The target is the bacterial Pleckstrin homology domain-containing protein from Buchananella hordeovulneris.

Target sequence: MSWFAVNKLEMVDICDISAEFSPVLMENERVVLGFKGIRDAVVFTDRRVLFMNRQGLTGKKTAYTTIPYTRIQAFELETAGTLDIDSEVKMWVAGLGAARLCFTPGTFIYGIGELLNEKCLNY

Starting minibinder sequence: MLKIFLEAQDKKGRWRQIGSGKLKGKKLEIKLASDKSQASKSLEVKSAKEFNKAIEELLKEAKEFNTEYKPEPDLPPKPKRYRILFLNLN

Backbone model:
Amino acid sequence: MSWFAVNKLEMVDICDISAEFSPVLMENERVVLGFKGIRDAVVFTDRRVLFMNRQGLTGKKTAYTTIPYTRIQAFELETAGTLDIDSEVKMWVAGLGAARLCFTPGTFIYGIGELLNEKCLNY
Amino acid sequence: MLKIFLEAQDKKGRWRQIGSGKLKGKKLEIKLASDKSQASKSLEVKSAKEFNKAIEELLKEAKEFNTEYKPEPDLPPKPKRYRILFLNLN
């Protein structure tokens, strides 16, 4: 069961999406990858995964969720064997369960796997 | 220790394991088809870049394996979807 799911994510320009996360980004924290959906956004920084969700009836209430890479116990990349198929990333977070990210067709997710392998595994 | 599971989706929408791996220290062991593998290898990986390259090659070999080997009756020659799970067993 996933405790958190975001759909229709597309890769976006890092500079643009970083501005949307400015209230919570640390001074020396850099966004590596950014994705935006309808009411949601997710960024992978050099330190953590950050989610932004617009909530409430008007969408003016914003929630930010942080998941340090050290709390990701497992992750799964689901990708197409052919073009045109949606991709998914699932991350199992200690104490919280699974977070599921669903991306529009054609969205590049291999960079996410590379980053998670770098940040979540010990070499 | 890291465990790796590679699965492909069969014609009935079920996920079938077609490969596995284990990383302990710097030693990465990879197998295609969990119980009837015709291909396995062991290599040293010193960095995330080398690890990610090995994973990319595993996925490429999995596509070739499925066209030359038939590990499951319902598994198509070119599965539409793959998934790979990375499980950290610390």
């Amino acid at each position: 069961m996933s405790w958190f799911a975001v759909n229709k994510l597309e890769m976006v320009d890092i500079c643009d999406i970083s501005a949307e996360f400015s209230p919570v980004l640390m001074e020396n924290e850099r966004v590596v990858l950014g994705f935006k959906g309808i009411r949601d956004a997710v960024v992978f920084t050099d330190r953590r995964v950050l989610f932004m969700n617009r909530q409430g009836l008007t969408g003016k209430k914003t929630a930010y969720t942080t998941i340090p890479y050290t709390r990701i116990q497992a992750f799964e990349l689901e990708t197409a064997g052919t073009l045109d198929i949606d991709s998914e990333v699932k991350m199992w977070v200690a104490g919280l369960g699974a977070a599921r990210l669903c991306f529009t067709p054609g969205t590049f997710i291999y960079g996410i796997g590379e980053l998670l392998n770098e940040k979540c595994l010990n070499y | 220790m890291l465990k790796i599971f590679l699965e492909a989706q069969d014609k009935k929408g079920r996920w079938r394991q077609i490969g596995s791996g284990k990383l302990k220290g710097k030693k990465l062991e990879i197998k295609l088809a969990s119980d009837k593998s015709q291909a396995s290898k062991s290599l040293e990986v010193k960095s995330a870049k080398e690890f990610n390259k090995a994973i990319e090659e595993l996925l490429k070999e999995a596509k070739e394996f499925n066209t030359e080997y038939k590990p499951e009756p319902d598994l198509p020659p070119k599965p539409k979807r793959y998934r790979i799970l990375f499980l950290n067993l610390n």

Nothing here has been measured: every structure and every effect on binding is a model's prediction.

## Mutant 1

With R83→H/I84→E, would the binder hold onto the target more firmly? Prediction: no, less firmly.

Both residues lie on the binder's fifth strand, which pairs with a target strand. R83 packs against the target's E76 and E78 and forms a salt bridge with E76, while I84 hydrogen-bonds through its backbone to the target's L77 and packs against it. The mutant has no reliable bound structure. Histidine is shorter than arginine and mostly uncharged, and glutamate puts a charge beside a leucine, so either could be responsible. The starting design remains the running best.

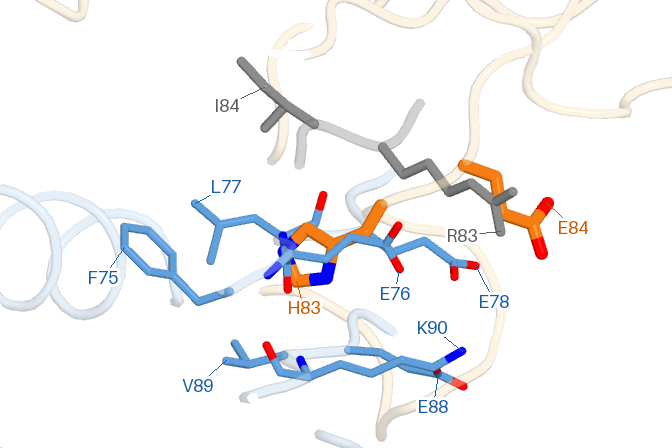
R83→H/I84→E laid onto the earlier pose near the target's E76, L77 and E78, with old side chains gray, new ones orange and target residues blue. Throughout, dashed lines are the polar contacts of just the one model drawn; the description keeps to bonds found in a majority of the models.

## Mutant 2

What does I84→L do to binding? Prediction: it weakens binding.

Leucine is as large and as hydrophobic as isoleucine, yet the model can no longer place the binder with confidence. Isoleucine branches right next to the backbone, which suits a strand and may set the fit against the target's L77. I84 stays.

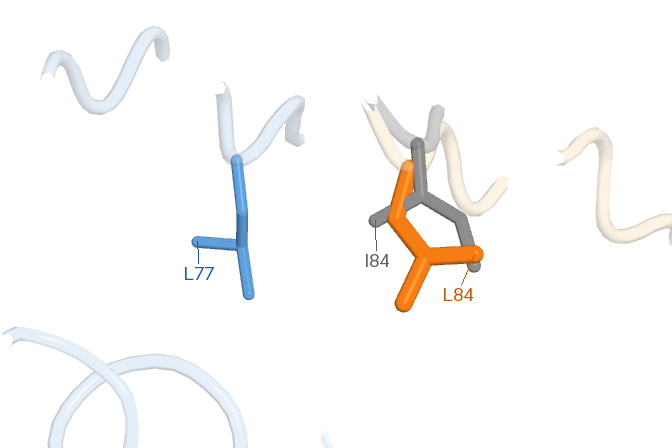
I84→L beside the target's L77.

## Mutant 3

Is F86→L an upgrade over the running best? Prediction: no, it's a downgrade.

The binder's F86 pairs its backbone with the target's F75 and packs against both F75 and N117, linking the target's strand and helix. With leucine, no dependable pose emerges. A smaller side chain without a flat ring probably fills that space less well, and F86 is retained.

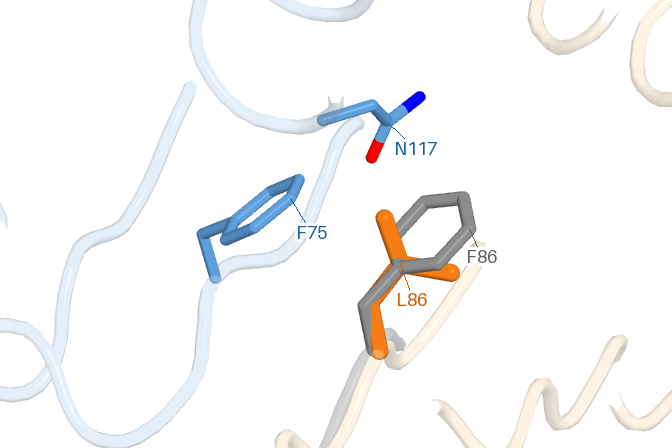
F86→L with the target's F75 and N117.

## Mutant 4

Verdict on K80→W/R83→N? Prediction: detrimental.

At the start of the binder's fifth strand, K80 makes a backbone hydrogen bond with the target's G81. Tryptophan could keep that bond in principle but adds much bulk, and asparagine at 83 cannot form arginine's salt bridge with the target's E76. The binding mode becomes uncertain. Losing R83 is a plausible cause, though neither mutation is tested alone, and both are dropped.

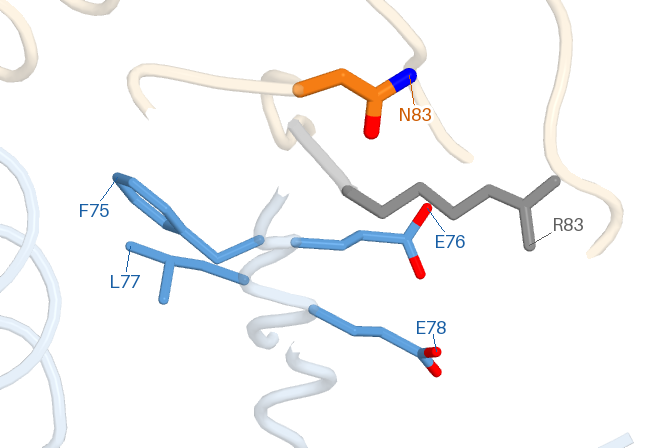
R83→N laid onto the earlier pose, near the target's E76 and E78.

## Mutant 5

How does S47→N/N88→Q affect the bound state? Prediction: the bound state is greatly stabilised.

Binder position 47, in a loop, only grazes the target's Y123 as either serine or asparagine. Position 88, at the far end of the fifth strand, keeps its backbone hydrogen bond with the target's Q73. Elsewhere, the binder's L85 now packs against the target's E76.

These modest differences hardly explain so large a gain, and this mutant alone cannot divide the credit. Both mutations are carried forward in the new running best.

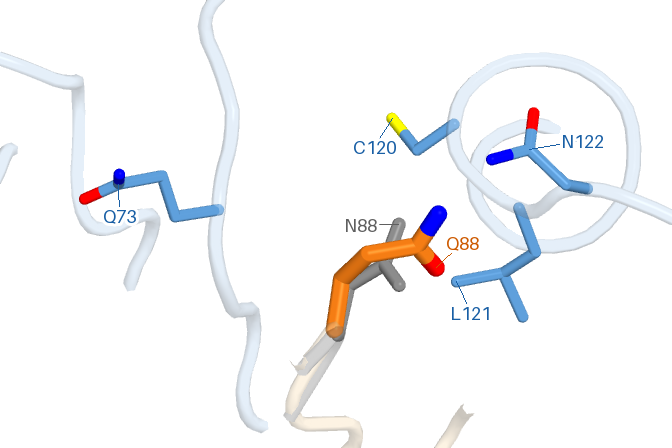
N88→Q among the target's Q73, C120, L121 and N122.

## Mutant 6

Would A48→M give the binder a firmer hold? Prediction: no, a far weaker one.

A48, on the binder's helix, packs against the target's E118 and Y123. With methionine there, the model finds no convincing complex. Alanine's methyl group probably lets the surfaces approach closely, leaving little room for a long side chain. A48 is kept.

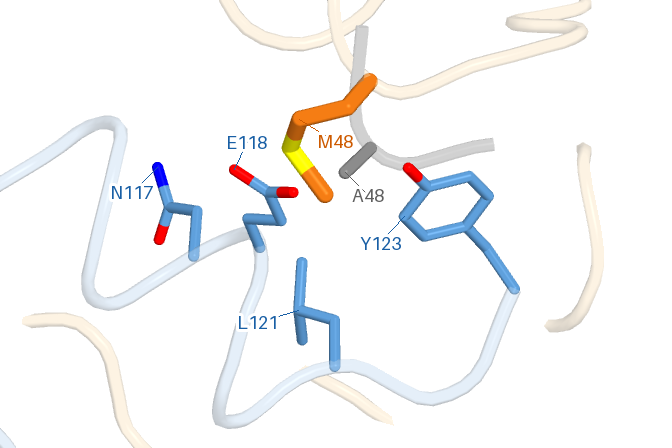
A48→M near the target's N117, E118, L121 and Y123.

## Mutant 7

What happens to binding with I84→Q? Prediction: it weakens sharply.

The backbone hydrogen bond to the target's L77 survives, but the packing against L77 disappears. Strand pairing alone therefore seems insufficient, and a flexible, polar glutamine is a poor substitute for isoleucine's compact hydrophobic shape. The running best is unchanged.

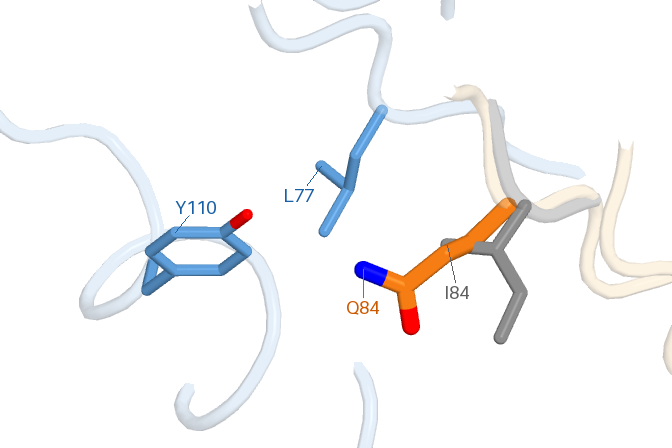
I84→Q with the target's L77 and Y110.

## Mutant 8

Does Y82→L improve on the running best? Prediction: yes, it's an upgrade.

In the running best, this residue of the binder's fifth strand makes a backbone hydrogen bond with the target's T79, and leucine preserves it. The change appears next door, where the binder's R81 now packs against T79. Leucine may let this end of the strand settle more closely, although it gains no contact of its own. L82 joins N47 and Q88 in the running best.

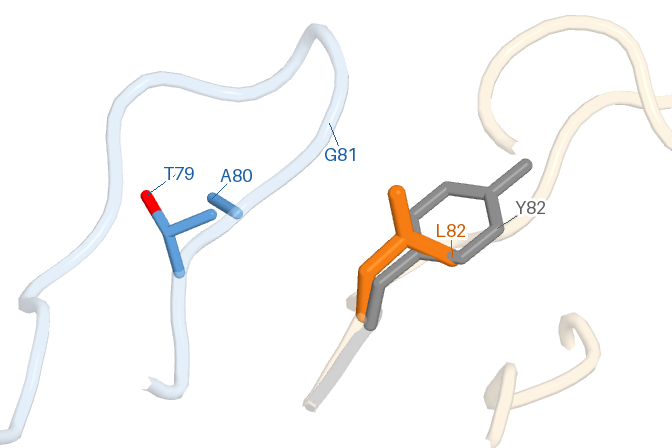
Y82→L beside the target's T79, A80 and G81.

## Mutant 9

What is the verdict on A48→R/L82→S? Prediction: strongly detrimental.

Before the change, the binder's A48 rests on the target's E118 and Y123, and L82 pairs with the target's T79. Afterwards there is no trustworthy pose. Arginine might seem a good partner for E118, but like methionine it may be too long for this spot. Serine also removes most of the side chain at 82, so the blame cannot be assigned. Neither mutation is kept.

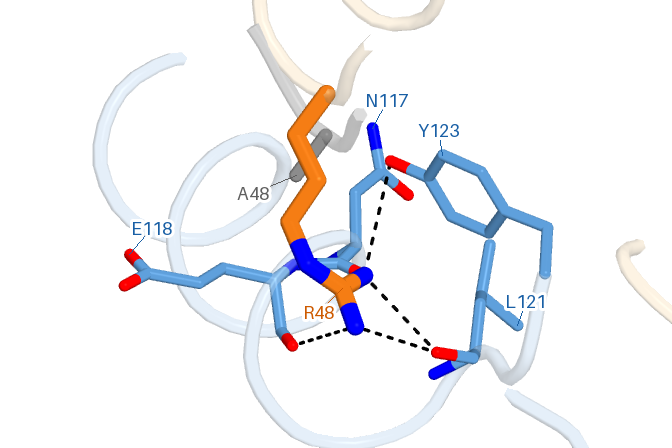
A48→R facing the target's E118 and Y123.

## Mutant 10

How would you characterise the impact of N66→L on the bound state? Prediction: the bound state is destabilised.

Position 66 sits in a binder loop and makes no lasting contact with the target as either residue, so the contacts offer no explanation. Asparagine often supports turns that leucine adopts less easily, which could make the effect indirect. N66 stays.

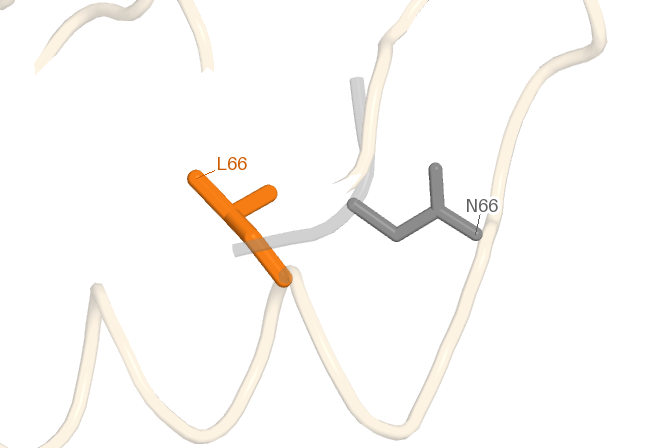
N66→L, with no target residue close enough to be drawn.

## Mutant 11

With Q88→N, would the binder grip the target more firmly? Prediction: no, much less firmly.

This restores the starting residue while leaving N47 and L82 in place. The backbone bond to the target's Q73 remains, N88 adds a hydrogen bond to the backbone of the target's C120, and the binder's K63 packs against the target's G81.

The added contacts do not account for the loss. Still, the reversal isolates position 88: the longer glutamine matters in this design, and it probably contributed to the gain in mutant 5. Q88 is retained.

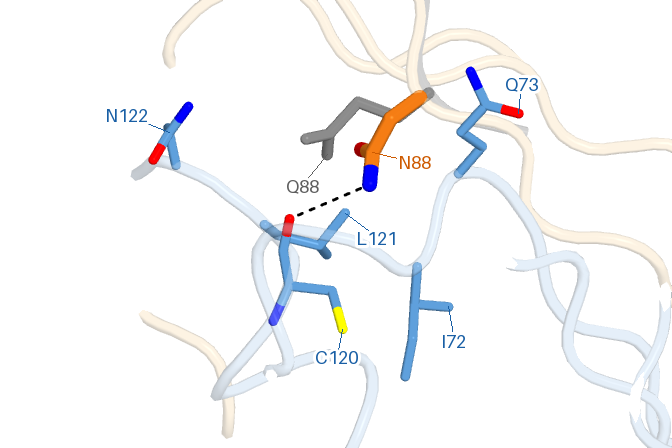
Q88→N among the target's Q73, C120, L121 and N122.

## Mutant 12

What does L59→E do to binding? Prediction: it weakens binding greatly.

L59, on the binder's helix, packs against Y110 on the target's helix. Glutamate still packs there and adds a hydrogen bond to Y110, while the binder's R81 loses its packing on the target's T79. The new bond probably cannot repay the cost of partly burying a charge where leucine was, especially with the target's acidic E114 a helical turn from Y110. L59 stays.

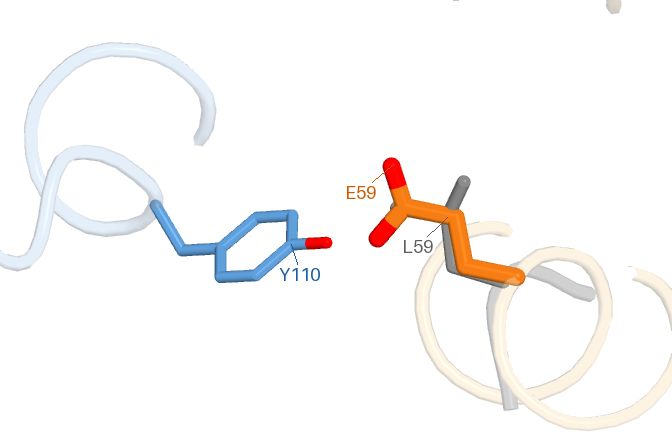
L59→E against the target's Y110.

## Mutant 13

Is N52→D an upgrade for binding? Prediction: no, it's a major downgrade.

From the binder's helix, N52 packs against the target's E114 and hydrogen-bonds to both the E114 backbone and N117. With aspartate, the binder's placement becomes uncertain. The shape is nearly identical, but aspartate lacks the amide that donates hydrogen bonds and brings a negative charge next to E114. Both effects likely hurt, and N52 is kept.

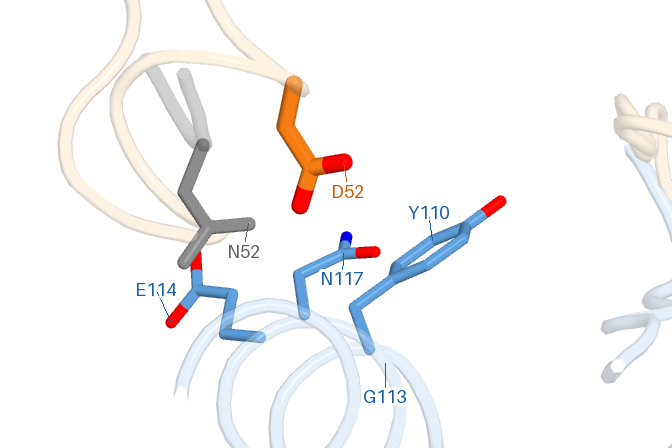
N52→D laid onto the earlier pose, near the target's E114 and N117.

## Mutant 14

Verdict on L82→V? Prediction: highly detrimental.

Valine keeps the backbone hydrogen bond with the target's T79 and is normally comfortable in a strand, so the contacts leave this result unexplained. Since leucine outperforms both the larger tyrosine and the smaller valine, a particular size and shape may be needed here. L82 remains.

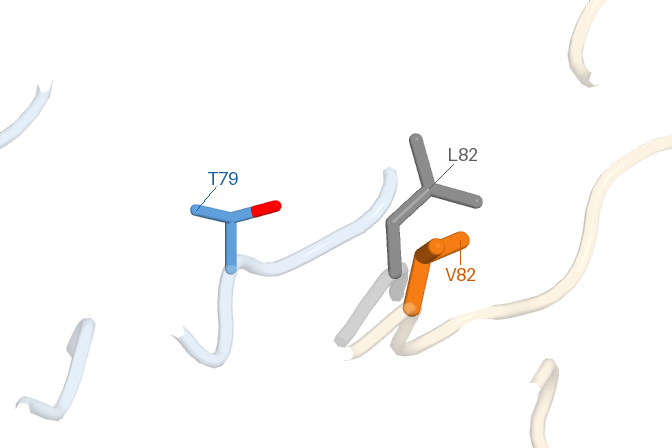
L82→V beside the target's T79.

## Mutant 15

How does I84→L affect the bound state of the present running best? Prediction: the bound state is severely destabilised.

This repeats mutant 2 in a design that now carries N47, L82 and Q88, and this time a pose can be examined. L84 keeps the backbone bond to the target's L77 but no longer packs against it, and the binder's L85 loses its packing on the target's E76. Leucine and glutamine both forfeit the same side-chain contact, suggesting that isoleucine's shape counts as well as its hydrophobicity. I84 stays.

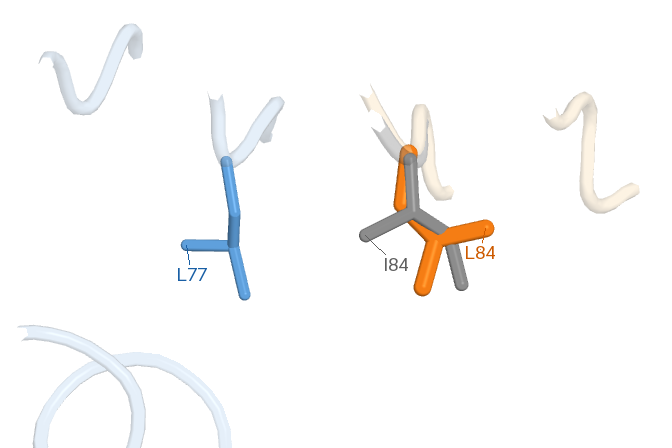
I84→L next to the target's L77.

## Mutant 16

Would L2→I let the binder hold on more firmly? Prediction: yes, more firmly.

On the binder's first strand, L2 packs against the target's L121. Isoleucine keeps that contact and also reaches Y123, while the binder's Q88 now packs against the target's N122 and hydrogen-bonds to its backbone. The different branching appears to seat the target's C-terminal tail more snugly. I2 is carried forward.

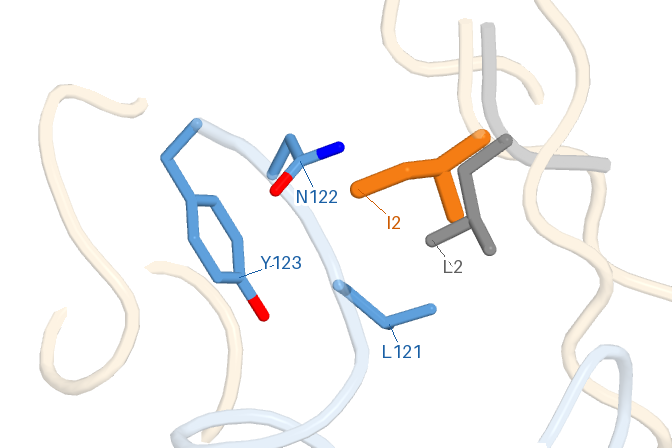
L2→I with the target's L121, N122 and Y123.

## What the target wants

The best design overall is mutant 16, which carries L2→I/S47→N/Y82→L/N88→Q and is predicted to bind far better than the start, with a confidently modelled interface.

Final sequence: MIKIFLEAQDKKGRWRQIGSGKLKGKKLEIKLASDKSQASKSLEVKNAKEFNKAIEELLKEAKEFNTEYKPEPDLPPKPKRLRILFLQLN

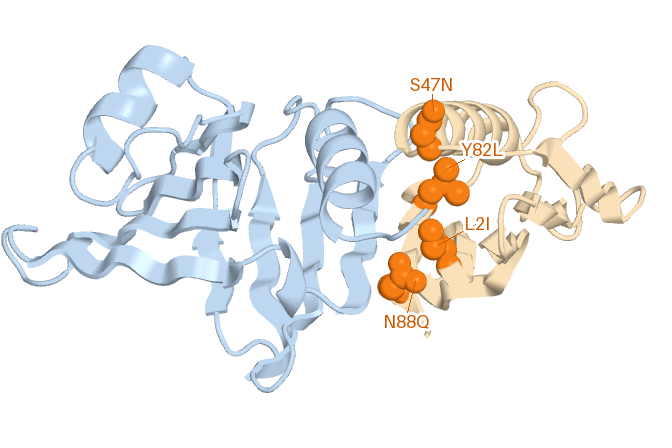
The whole final complex, with the target pale blue, the binder pale orange and side chains that differ from the start as orange spheres.

The predictions favor a binder strand that pairs with the target's Q73, F75, L77 and T79 through binder positions 88, 86, 84 and 82. Along it they prefer glutamine at 88, an aromatic ring at 86, isoleucine at 84 and leucine at 82. The binder's R81 and R83 complement the target's acidic E78 and E76, though neither is tested alone, and L85 packs on the target's E76 and W92.

Against the target's helix, the predictions favor a small residue at binder position 48, a neutral amide at 52 for E114 and N117, and a hydrophobic residue at 59 for Y110. The target's L121 and Y123 are covered by the binder's I2 and the untested F51.

They disfavor long side chains at 48, negative charge at 52 or 59, polar replacements at 84, and leucine in the loop at 66. Even conservative swaps need checking, because a mutant can keep its backbone pairing, or gain a hydrogen bond, and still be predicted to bind much more weakly.